Interviewer: The target is an Xcc1710-like domain-containing protein from Pseudomonadota.

Target sequence: MKLHQDNNDNANVVTGYGDDHIMVNKLRHDGNLILTADSIHAPWAPLVRGDLVALSAEDLAAVAALRPEIIIVGTGRRQRFPAPVLLRPLIEARIGFEFMDLAAACRTYNILVAEGRAVALALLFESAP

Starting minibinder sequence: MEEEIVRKLARKLGVSEEMARAYVELQYELYEVIKKRAEREGRSVAGYMMSPEETFEEILKMPDEEEQ

Co-folded model of the target and the binder:
Amino acid sequence: MKLHQDNNDNANVVTGYGDDHIMVNKLRHDGNLILTADSIHAPWAPLVRGDLVALSAEDLAAVAALRPEIIIVGTGRRQRFPAPVLLRPLIEARIGFEFMDLAAACRTYNILVAEGRAVALALLFESAP
Amino acid sequence: MEEEIVRKLARKLGVSEEMARAYVELQYELYEVIKKRAEREGRSVAGYMMSPEETFEEILKMPDEEEQ
């Protein structure tokens, strides 16, 4: 009767994505969002469109409030980095971070979830849903 | 660990050297986790994230204020 189960069988994983959405466990979610293994938070950073100039300290604080060990920020089609001042509170809170294009961010998130790491994926889409 | 990189990051980010060192160590740990999993699946880590050294250089290149 018993089946082999991964400890992450019910975890949120990315199963697809497009220019304005992500598929989490085959279900579509539109627009900027935060994804963890057990939660989805939207809306997030609703005015930011791949351009990090509009990204605020409050936007990153919302991700940090989930107390992840690492934040992966997907910045759309290309890797982009924010102003260094936005990174300071994350370092002070001992939270790791990386900024990656959308595809890399989703792949990296799935690996970290599979390894049992407390990762938050924060996605910024270039196109409105 | 490169102590010069730690000092540069601390100055750039406005944090103590202790905090910058903790960040650097975490980035290396994360990179190794990703690298080992990717290699186990027959894939290059380059399709996932750049090396910690490349990430630090990108941070150090940033202007202190946002510019487009």

Designer: Every structure and binding effect here is computed rather than measured, so read each as a prediction.

Interviewer: Does the mutation T55H hurt the binder's binding?

Designer: No, predicted binding is essentially unchanged. T55, in the binder's third helix, rests against target E98 and hydrogen-bonds to it. Histidine does both and also lays its ring against target F97, but binder M50 loses contact with target Q79. The gain and loss may offset each other. The starting design remains the current lead.

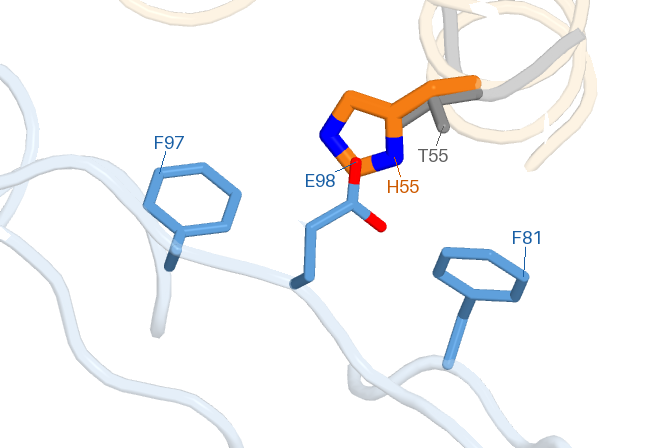
Binder mutation T55H is shown with the old side chain in gray, the new one in orange, and target F81, F97 and E98 in blue. Throughout, dashed lines are the polar contacts of just the one model drawn; the text follows the consensus of the predictions, so the two can differ.

Interviewer: Would you expect M50S to loosen this binder's hold on the target?

Designer: No, the modelled hold is about the same. M50 sits in a binder loop and leans on target Q79 and F81, whereas the small serine only grazes Q79. That suggests the methionine's packing contributes little. Serine is not carried forward.

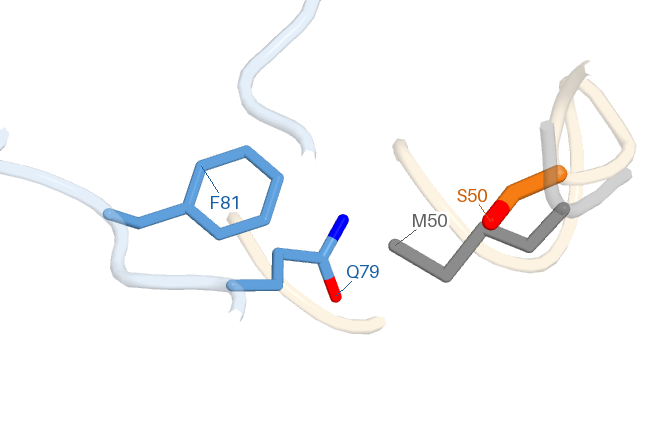
Binder mutation M50S is shown with target Q79 and F81.

Interviewer: Tell me if E29R compromises binding.

Designer: No, binding is predicted to stay intact. E29, in the binder's second helix, forms a salt bridge with target R117. Arginine reverses the charge and finds no lasting partner, while binder L26 picks up contact with target I95. The bridge may be worth little, as is common where water competes for the charges. The current lead keeps E29.

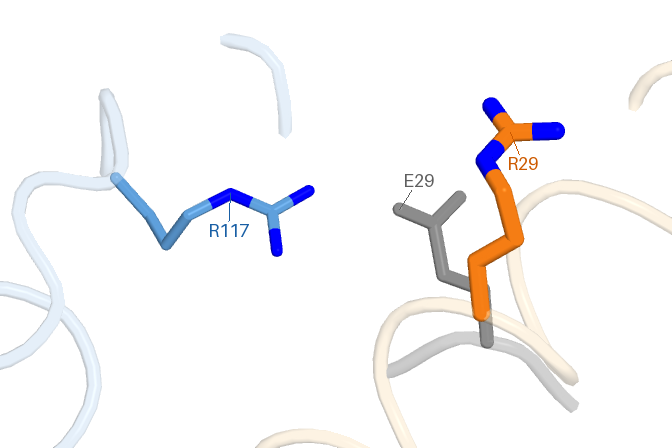
Binder mutation E29R is shown with target R117.

Interviewer: Does M50Q confer improved recognition of the target?

Designer: Yes, predicted recognition improves. The binder loop trades methionine's packing against target Q79 and F81 for a hydrogen bond to Q79. Glutamine has a similar reach but ends in an amide, which can pair with the target's own amide. Binder I59 also gains contact with target L87, so the benefit may have more than one source. M50Q joins the current lead.

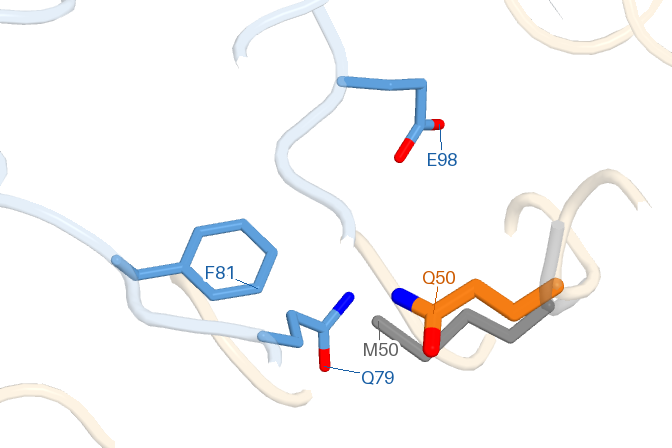
Binder mutation M50Q is shown with target Q79, F81 and E98.

Interviewer: So if I introduce A22W, does binding go down?

Designer: No, it holds steady in the prediction. A22, in the binder's second helix, has no stable contact, while tryptophan reaches target I91, R94 and I95. The hydrogen bond to the backbone of target F97 passes from binder Q27 to Y23. Binder Q27 now rests on target E98, and the backbone of binder G14 bonds to target R88. However, binder L26 leaves target G96, and binder Q50 loses its bond to target Q79. These exchanges may cancel out, and the current lead stays as it is.

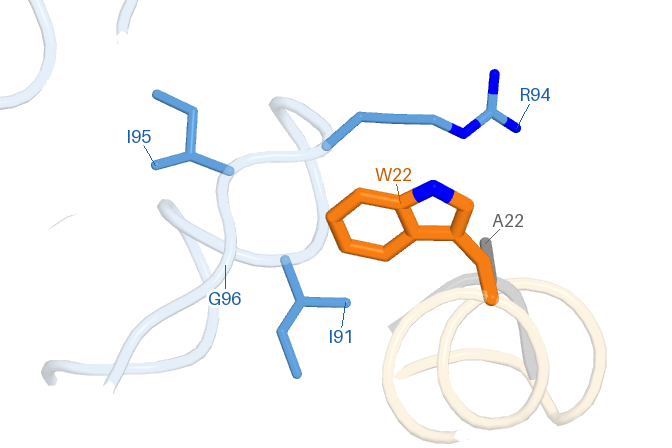
Binder mutation A22W is shown with target I91, R94, I95 and G96.

Interviewer: Does V15I hurt binding?

Designer: Yes, it hurts predicted binding. In the loop after the binder's first helix, valine and isoleucine both lie against target R88 and I91. The extra carbon finds no new partner, and binder E66 loses contact with target A83. The larger side chain might fit awkwardly, but the local contacts don't explain the drop. V15 stays.

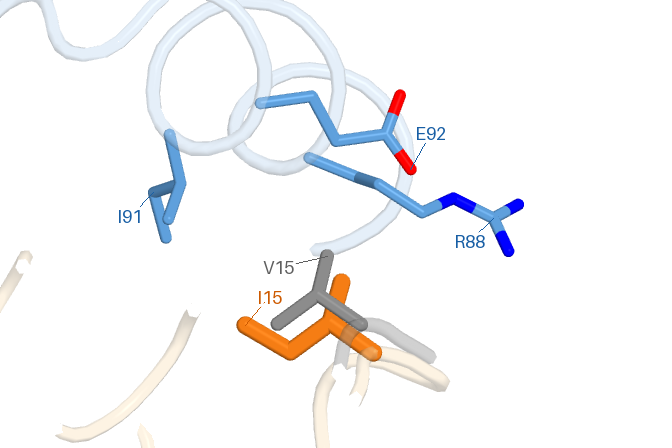
Binder mutation V15I is shown with target R88, I91 and E92.

Interviewer: Would you expect M62L to loosen the hold?

Designer: No, it is predicted to tighten it. Position 62 follows the binder's third helix, and both side chains sit against target F81 and P84, so the contacts alone give no reason. Leucine is less flexible than methionine and may give up less freedom when it settles on those nonpolar rings. The current lead now carries M50Q and M62L.

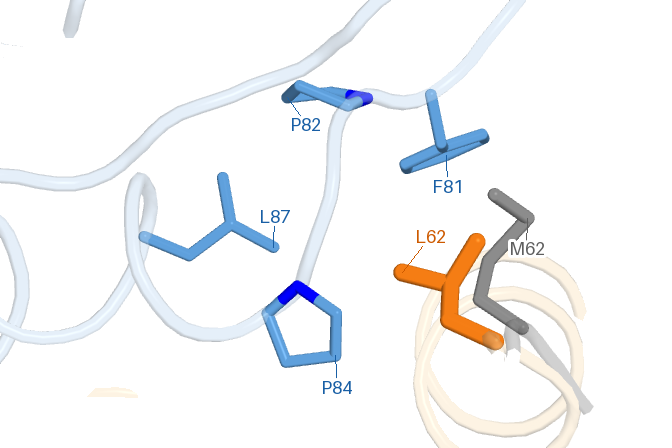
Binder mutation M62L is shown with target F81, P82, P84 and L87.

Interviewer: Tell me if M49H compromises binding.

Designer: Yes, computed binding is compromised. The binder's loop residue M49 lies across target E98 and M100. Histidine keeps M100 but exchanges E98 for target T108, and the backbone of binder G47 loses its hydrogen bond to target R107. A flexible, nonpolar chain probably suits this spot better than a rigid, polar ring, which may disturb the loop. M49 is retained.

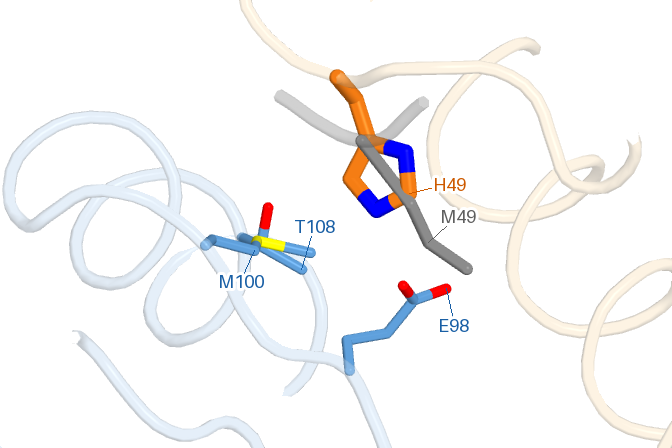
Binder mutation M49H is shown with target E98, M100 and T108.

Interviewer: Does Q50T improve recognition of the target?

Designer: No, predicted recognition worsens. Threonine only brushes target Q79 and E98. The loop's hydrogen bond to Q79 disappears, along with the contact between binder I59 and target L87. Like serine, threonine is polar but seems too short to make that bond. The current lead keeps Q50.

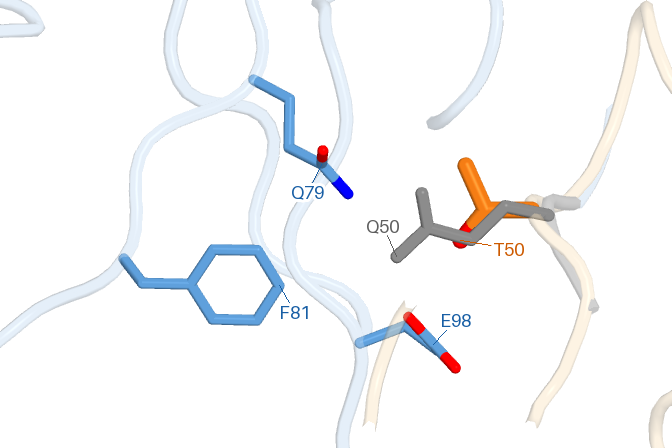
Binder mutation Q50T is shown with target Q79, F81 and E98.

Interviewer: If I introduce R37A, does binding go down?

Designer: No, it is expected to hold steady. R37, in the binder's second helix, touches target I111 and forms a salt bridge with target E115. Alanine touches both without the bridge. Binder Y23 also slips off target G96, and binder I34 off target I111. The bridge looks dispensable, perhaps because binder R40 still pairs with E115. With no gain, alanine is not adopted.

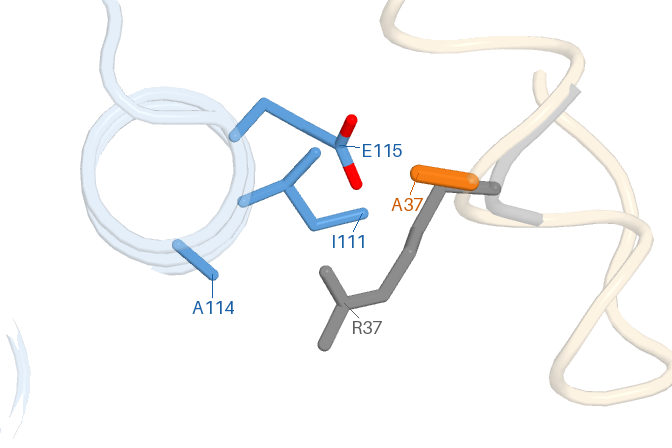
Binder mutation R37A is shown with target I111, A114 and E115.

Interviewer: Does R37P hurt binding?

Designer: Yes, it hurts binding in the model. Proline still touches target I111, but now neither position 37 nor binder R40 bridges to target E115. New contacts from binder V33 to target L112 and R117 don't make up for it. Since alanine is tolerated, losing arginine is unlikely to be the whole cause. Proline lacks the backbone hydrogen a helix needs and may distort this stretch, displacing R40. R37 stays.

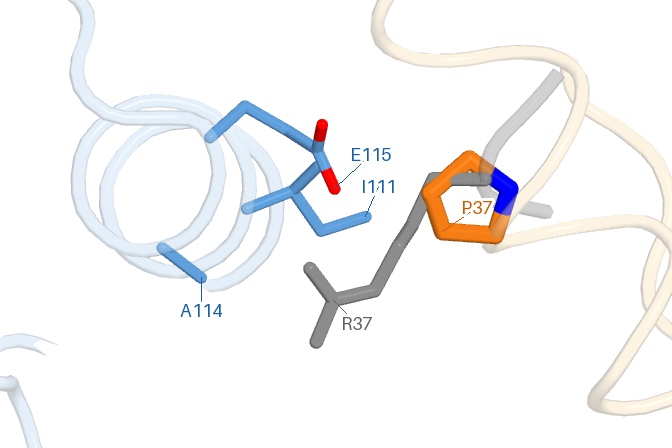
Binder mutation R37P is shown with target I111, A114 and E115.

Interviewer: Would you expect E29R to loosen the hold now that Q50 and L62 are present?

Designer: No, the predicted hold is again unchanged. The second helix loses its salt bridge to target R117, arginine makes no stable contact in return, and this time binder Y23 comes away from target G96. This step supports the idea that the bridge matters little. The current lead is unaltered.

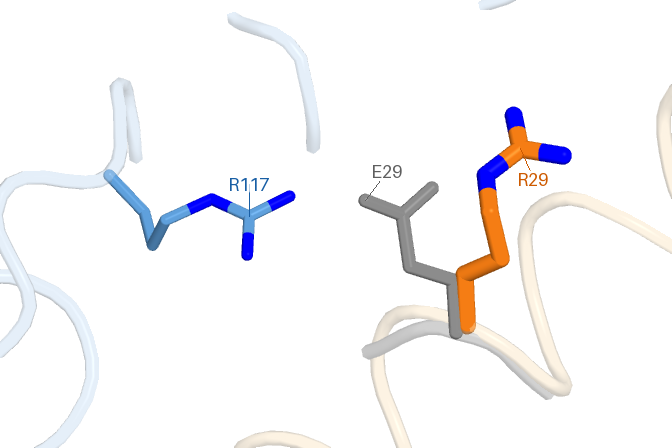
Binder mutation E29R is shown with target R117.

Interviewer: Tell me if A22W compromises binding when it is added to the current lead.

Designer: It doesn't; it strengthens predicted binding. Alanine only skims target R94, whereas tryptophan's broad ring extends from the second helix to cover target R94 and I95. Binder Y23 again takes over from Q27 in bonding to the backbone of target F97. Binder L26 loses contact with target G96, and binder I59 with target L87.

Interviewer: What differs from the earlier step with this mutation?

Designer: The binder now has L62, and its Q50 keeps the hydrogen bond to target Q79. Keeping that bond may let the added packing pay off, though other contacts differ too. A mutation that is neutral in one sequence can help in a close relative. A22W joins M50Q and M62L in the current lead.

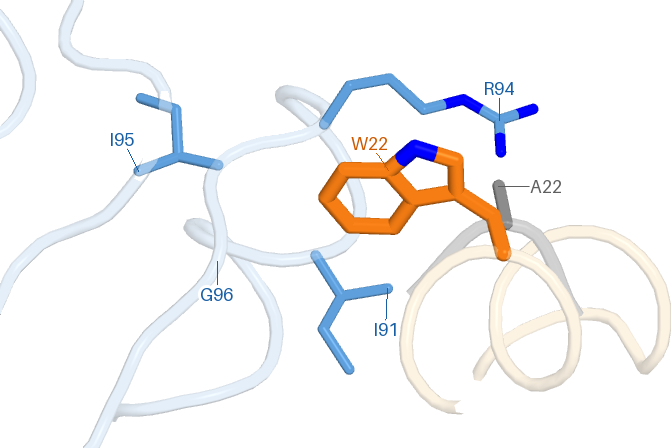
Binder mutation A22W is shown with target I91, R94, I95 and G96.

Interviewer: Does E58G confer improved recognition?

Designer: No, modelled recognition worsens. E58, in the binder's third helix, rests against target F81, presumably through the nonpolar part of its side chain. Glycine hardly reaches that ring, and binder T55 loses contact with it too. Glycine also tends to destabilize helices, so lost packing and a looser helix could both contribute. E58 is kept.

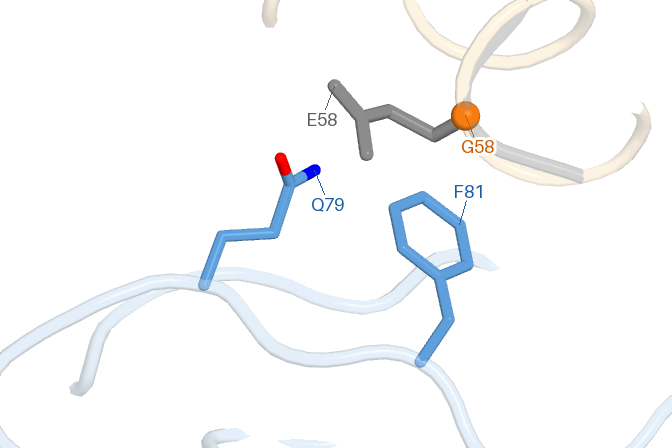
Binder mutation E58G is shown with target Q79 and F81.

Interviewer: So if I introduce M19D, does binding go down?

Designer: No, predicted binding stays level. M19, in the binder's second helix, leans on target E92. Aspartate instead forms a salt bridge with target R94, and binder V15 gains contact with target R88. It looks like an even trade, possibly because pairing charges means shedding some of their water. The current lead keeps M19.

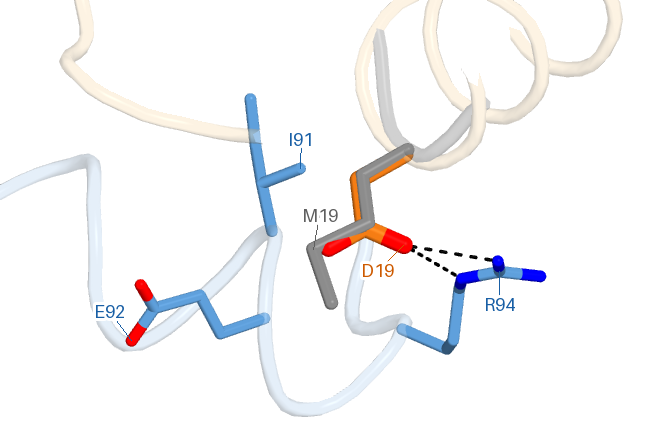
Binder mutation M19D is shown with target I91, E92 and R94.

Interviewer: Does Y48D hurt binding?

Designer: Yes, it is predicted to hurt. The binder's loop residue Y48 lies against target R107 and I111, and its backbone hydrogen-bonds to target T108. Aspartate keeps that bond and contact with I111, while replacing the packing against R107 with a salt bridge. The broad aromatic surface appears to be worth more here than a complementary charge. Y48 stays.

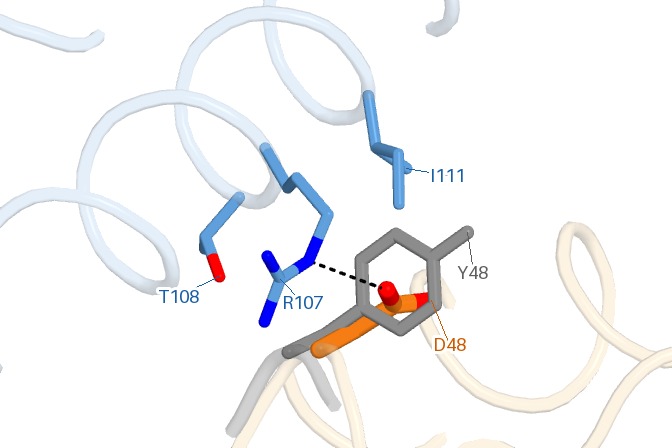
Binder mutation Y48D is shown with target R107, T108 and I111.

Interviewer: Would you expect E18D to loosen the hold?

Designer: No, the computed hold is much the same. Early in the binder's second helix, either acid makes only glancing contact with target R94. Shortening a peripheral side chain while keeping its charge probably changes little that the target encounters. E18 remains.

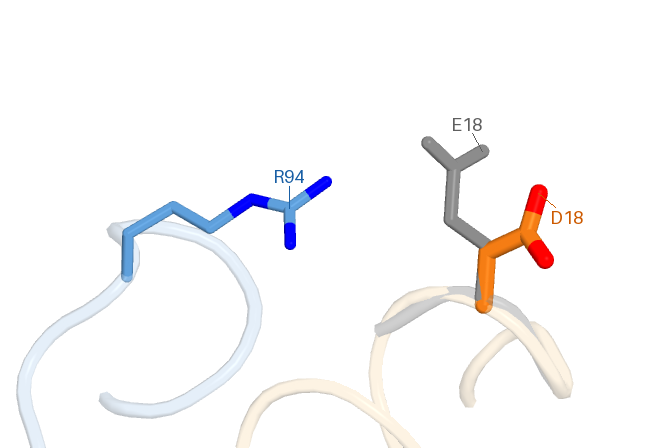
Binder mutation E18D is shown with target R94.

Interviewer: Tell me if Q50F compromises binding.

Designer: Yes, predicted binding is compromised. Phenylalanine reaches from the loop to touch target Q79, but cannot replace glutamine's hydrogen bond. Taken with methionine, serine and threonine, this suggests the position rewards length and a polar tip together. The current lead keeps Q50.

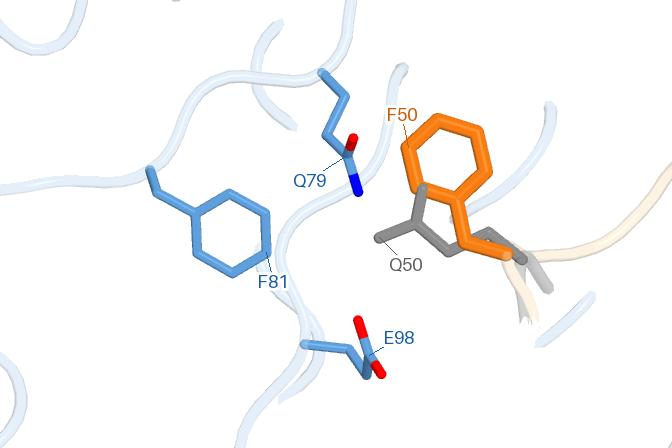
Binder mutation Q50F is shown with target Q79, F81 and E98.

Interviewer: Does L13Q confer improved recognition of the target?

Designer: No, predicted recognition becomes far worse. L13, in the binder's first helix, nestles among target P84, L87 and I91. Glutamine preserves the backbone hydrogen bond to target R88 and still touches P84 and I91, but it loses L87. Binder Y23 also parts from target I91. The likely problem is a polar amide pressed into a hydrophobic patch, where it gives up water and unsettles neighboring packing. L13 stays.

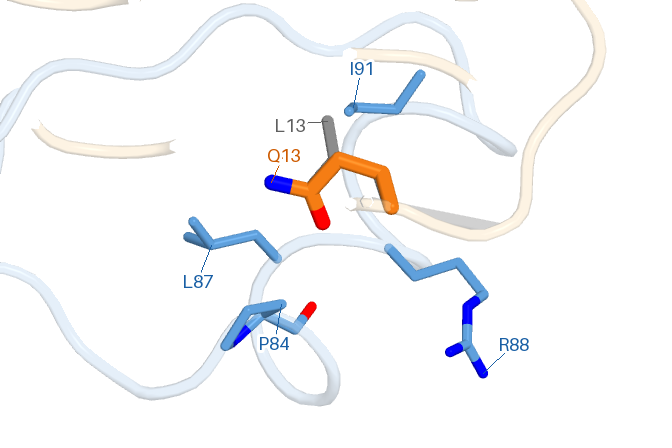
Binder mutation L13Q is shown with target P84, L87, R88 and I91.

Interviewer: Which design comes out best overall?

Designer: The one carrying A22W, M50Q and M62L. It is predicted to bind far better than the starting design, and its interface is modelled with confidence.

Final sequence: MEEEIVRKLARKLGVSEEMARWYVELQYELYEVIKKRAEREGRSVAGYMQSPEETFEEILKLPDEEEQ

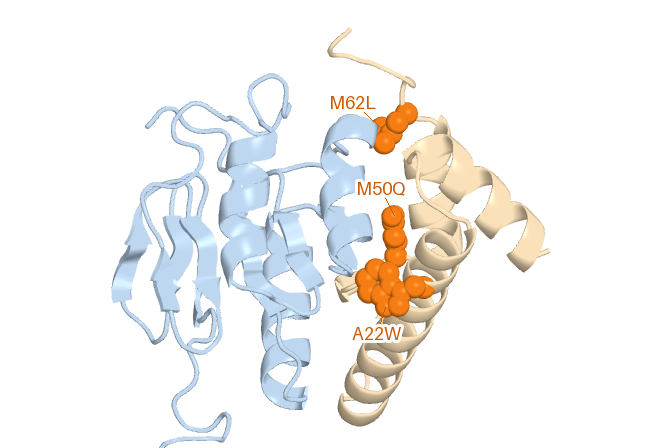
The whole final complex is shown with the target in pale blue, the binder in pale orange, and the changed binder side chains W22, Q50 and L62 as orange spheres.

Interviewer: What does this target want from a binder?

Designer: The predictions favor nonpolar cover for target P84, L87 and I91, above all from leucine at binder position 13. They also favor leucine at 62 against target F81 and P84, with binder E58 helping to cover F81. Broad rings suit binder position 48, against target R107 and I111, and position 22, against target R94 and I95, although tryptophan's benefit there appears only with L62 present. Flexible methionine is preferred at binder position 49, beside target M100.

Among polar contacts, they favor glutamine at binder position 50, long enough to hydrogen-bond to target Q79. The final model also has binder Y23 bonding to the backbone of target F97, and binder Q27 and T55 to target E98, but no step isolates the value of those bonds. Salt bridges seem less decisive, since those from binder positions 29 and 37 can each be spared, and new ones at 19 and 48 bring no net gain.

On the binder, the predictions argue most strongly against a polar replacement such as glutamine at 13. They also disfavor isoleucine at 15, aspartate at 48, histidine at 49, short or nonpolar substitutes for glutamine at 50, and helix-weakening residues such as proline at 37 or glycine at 58.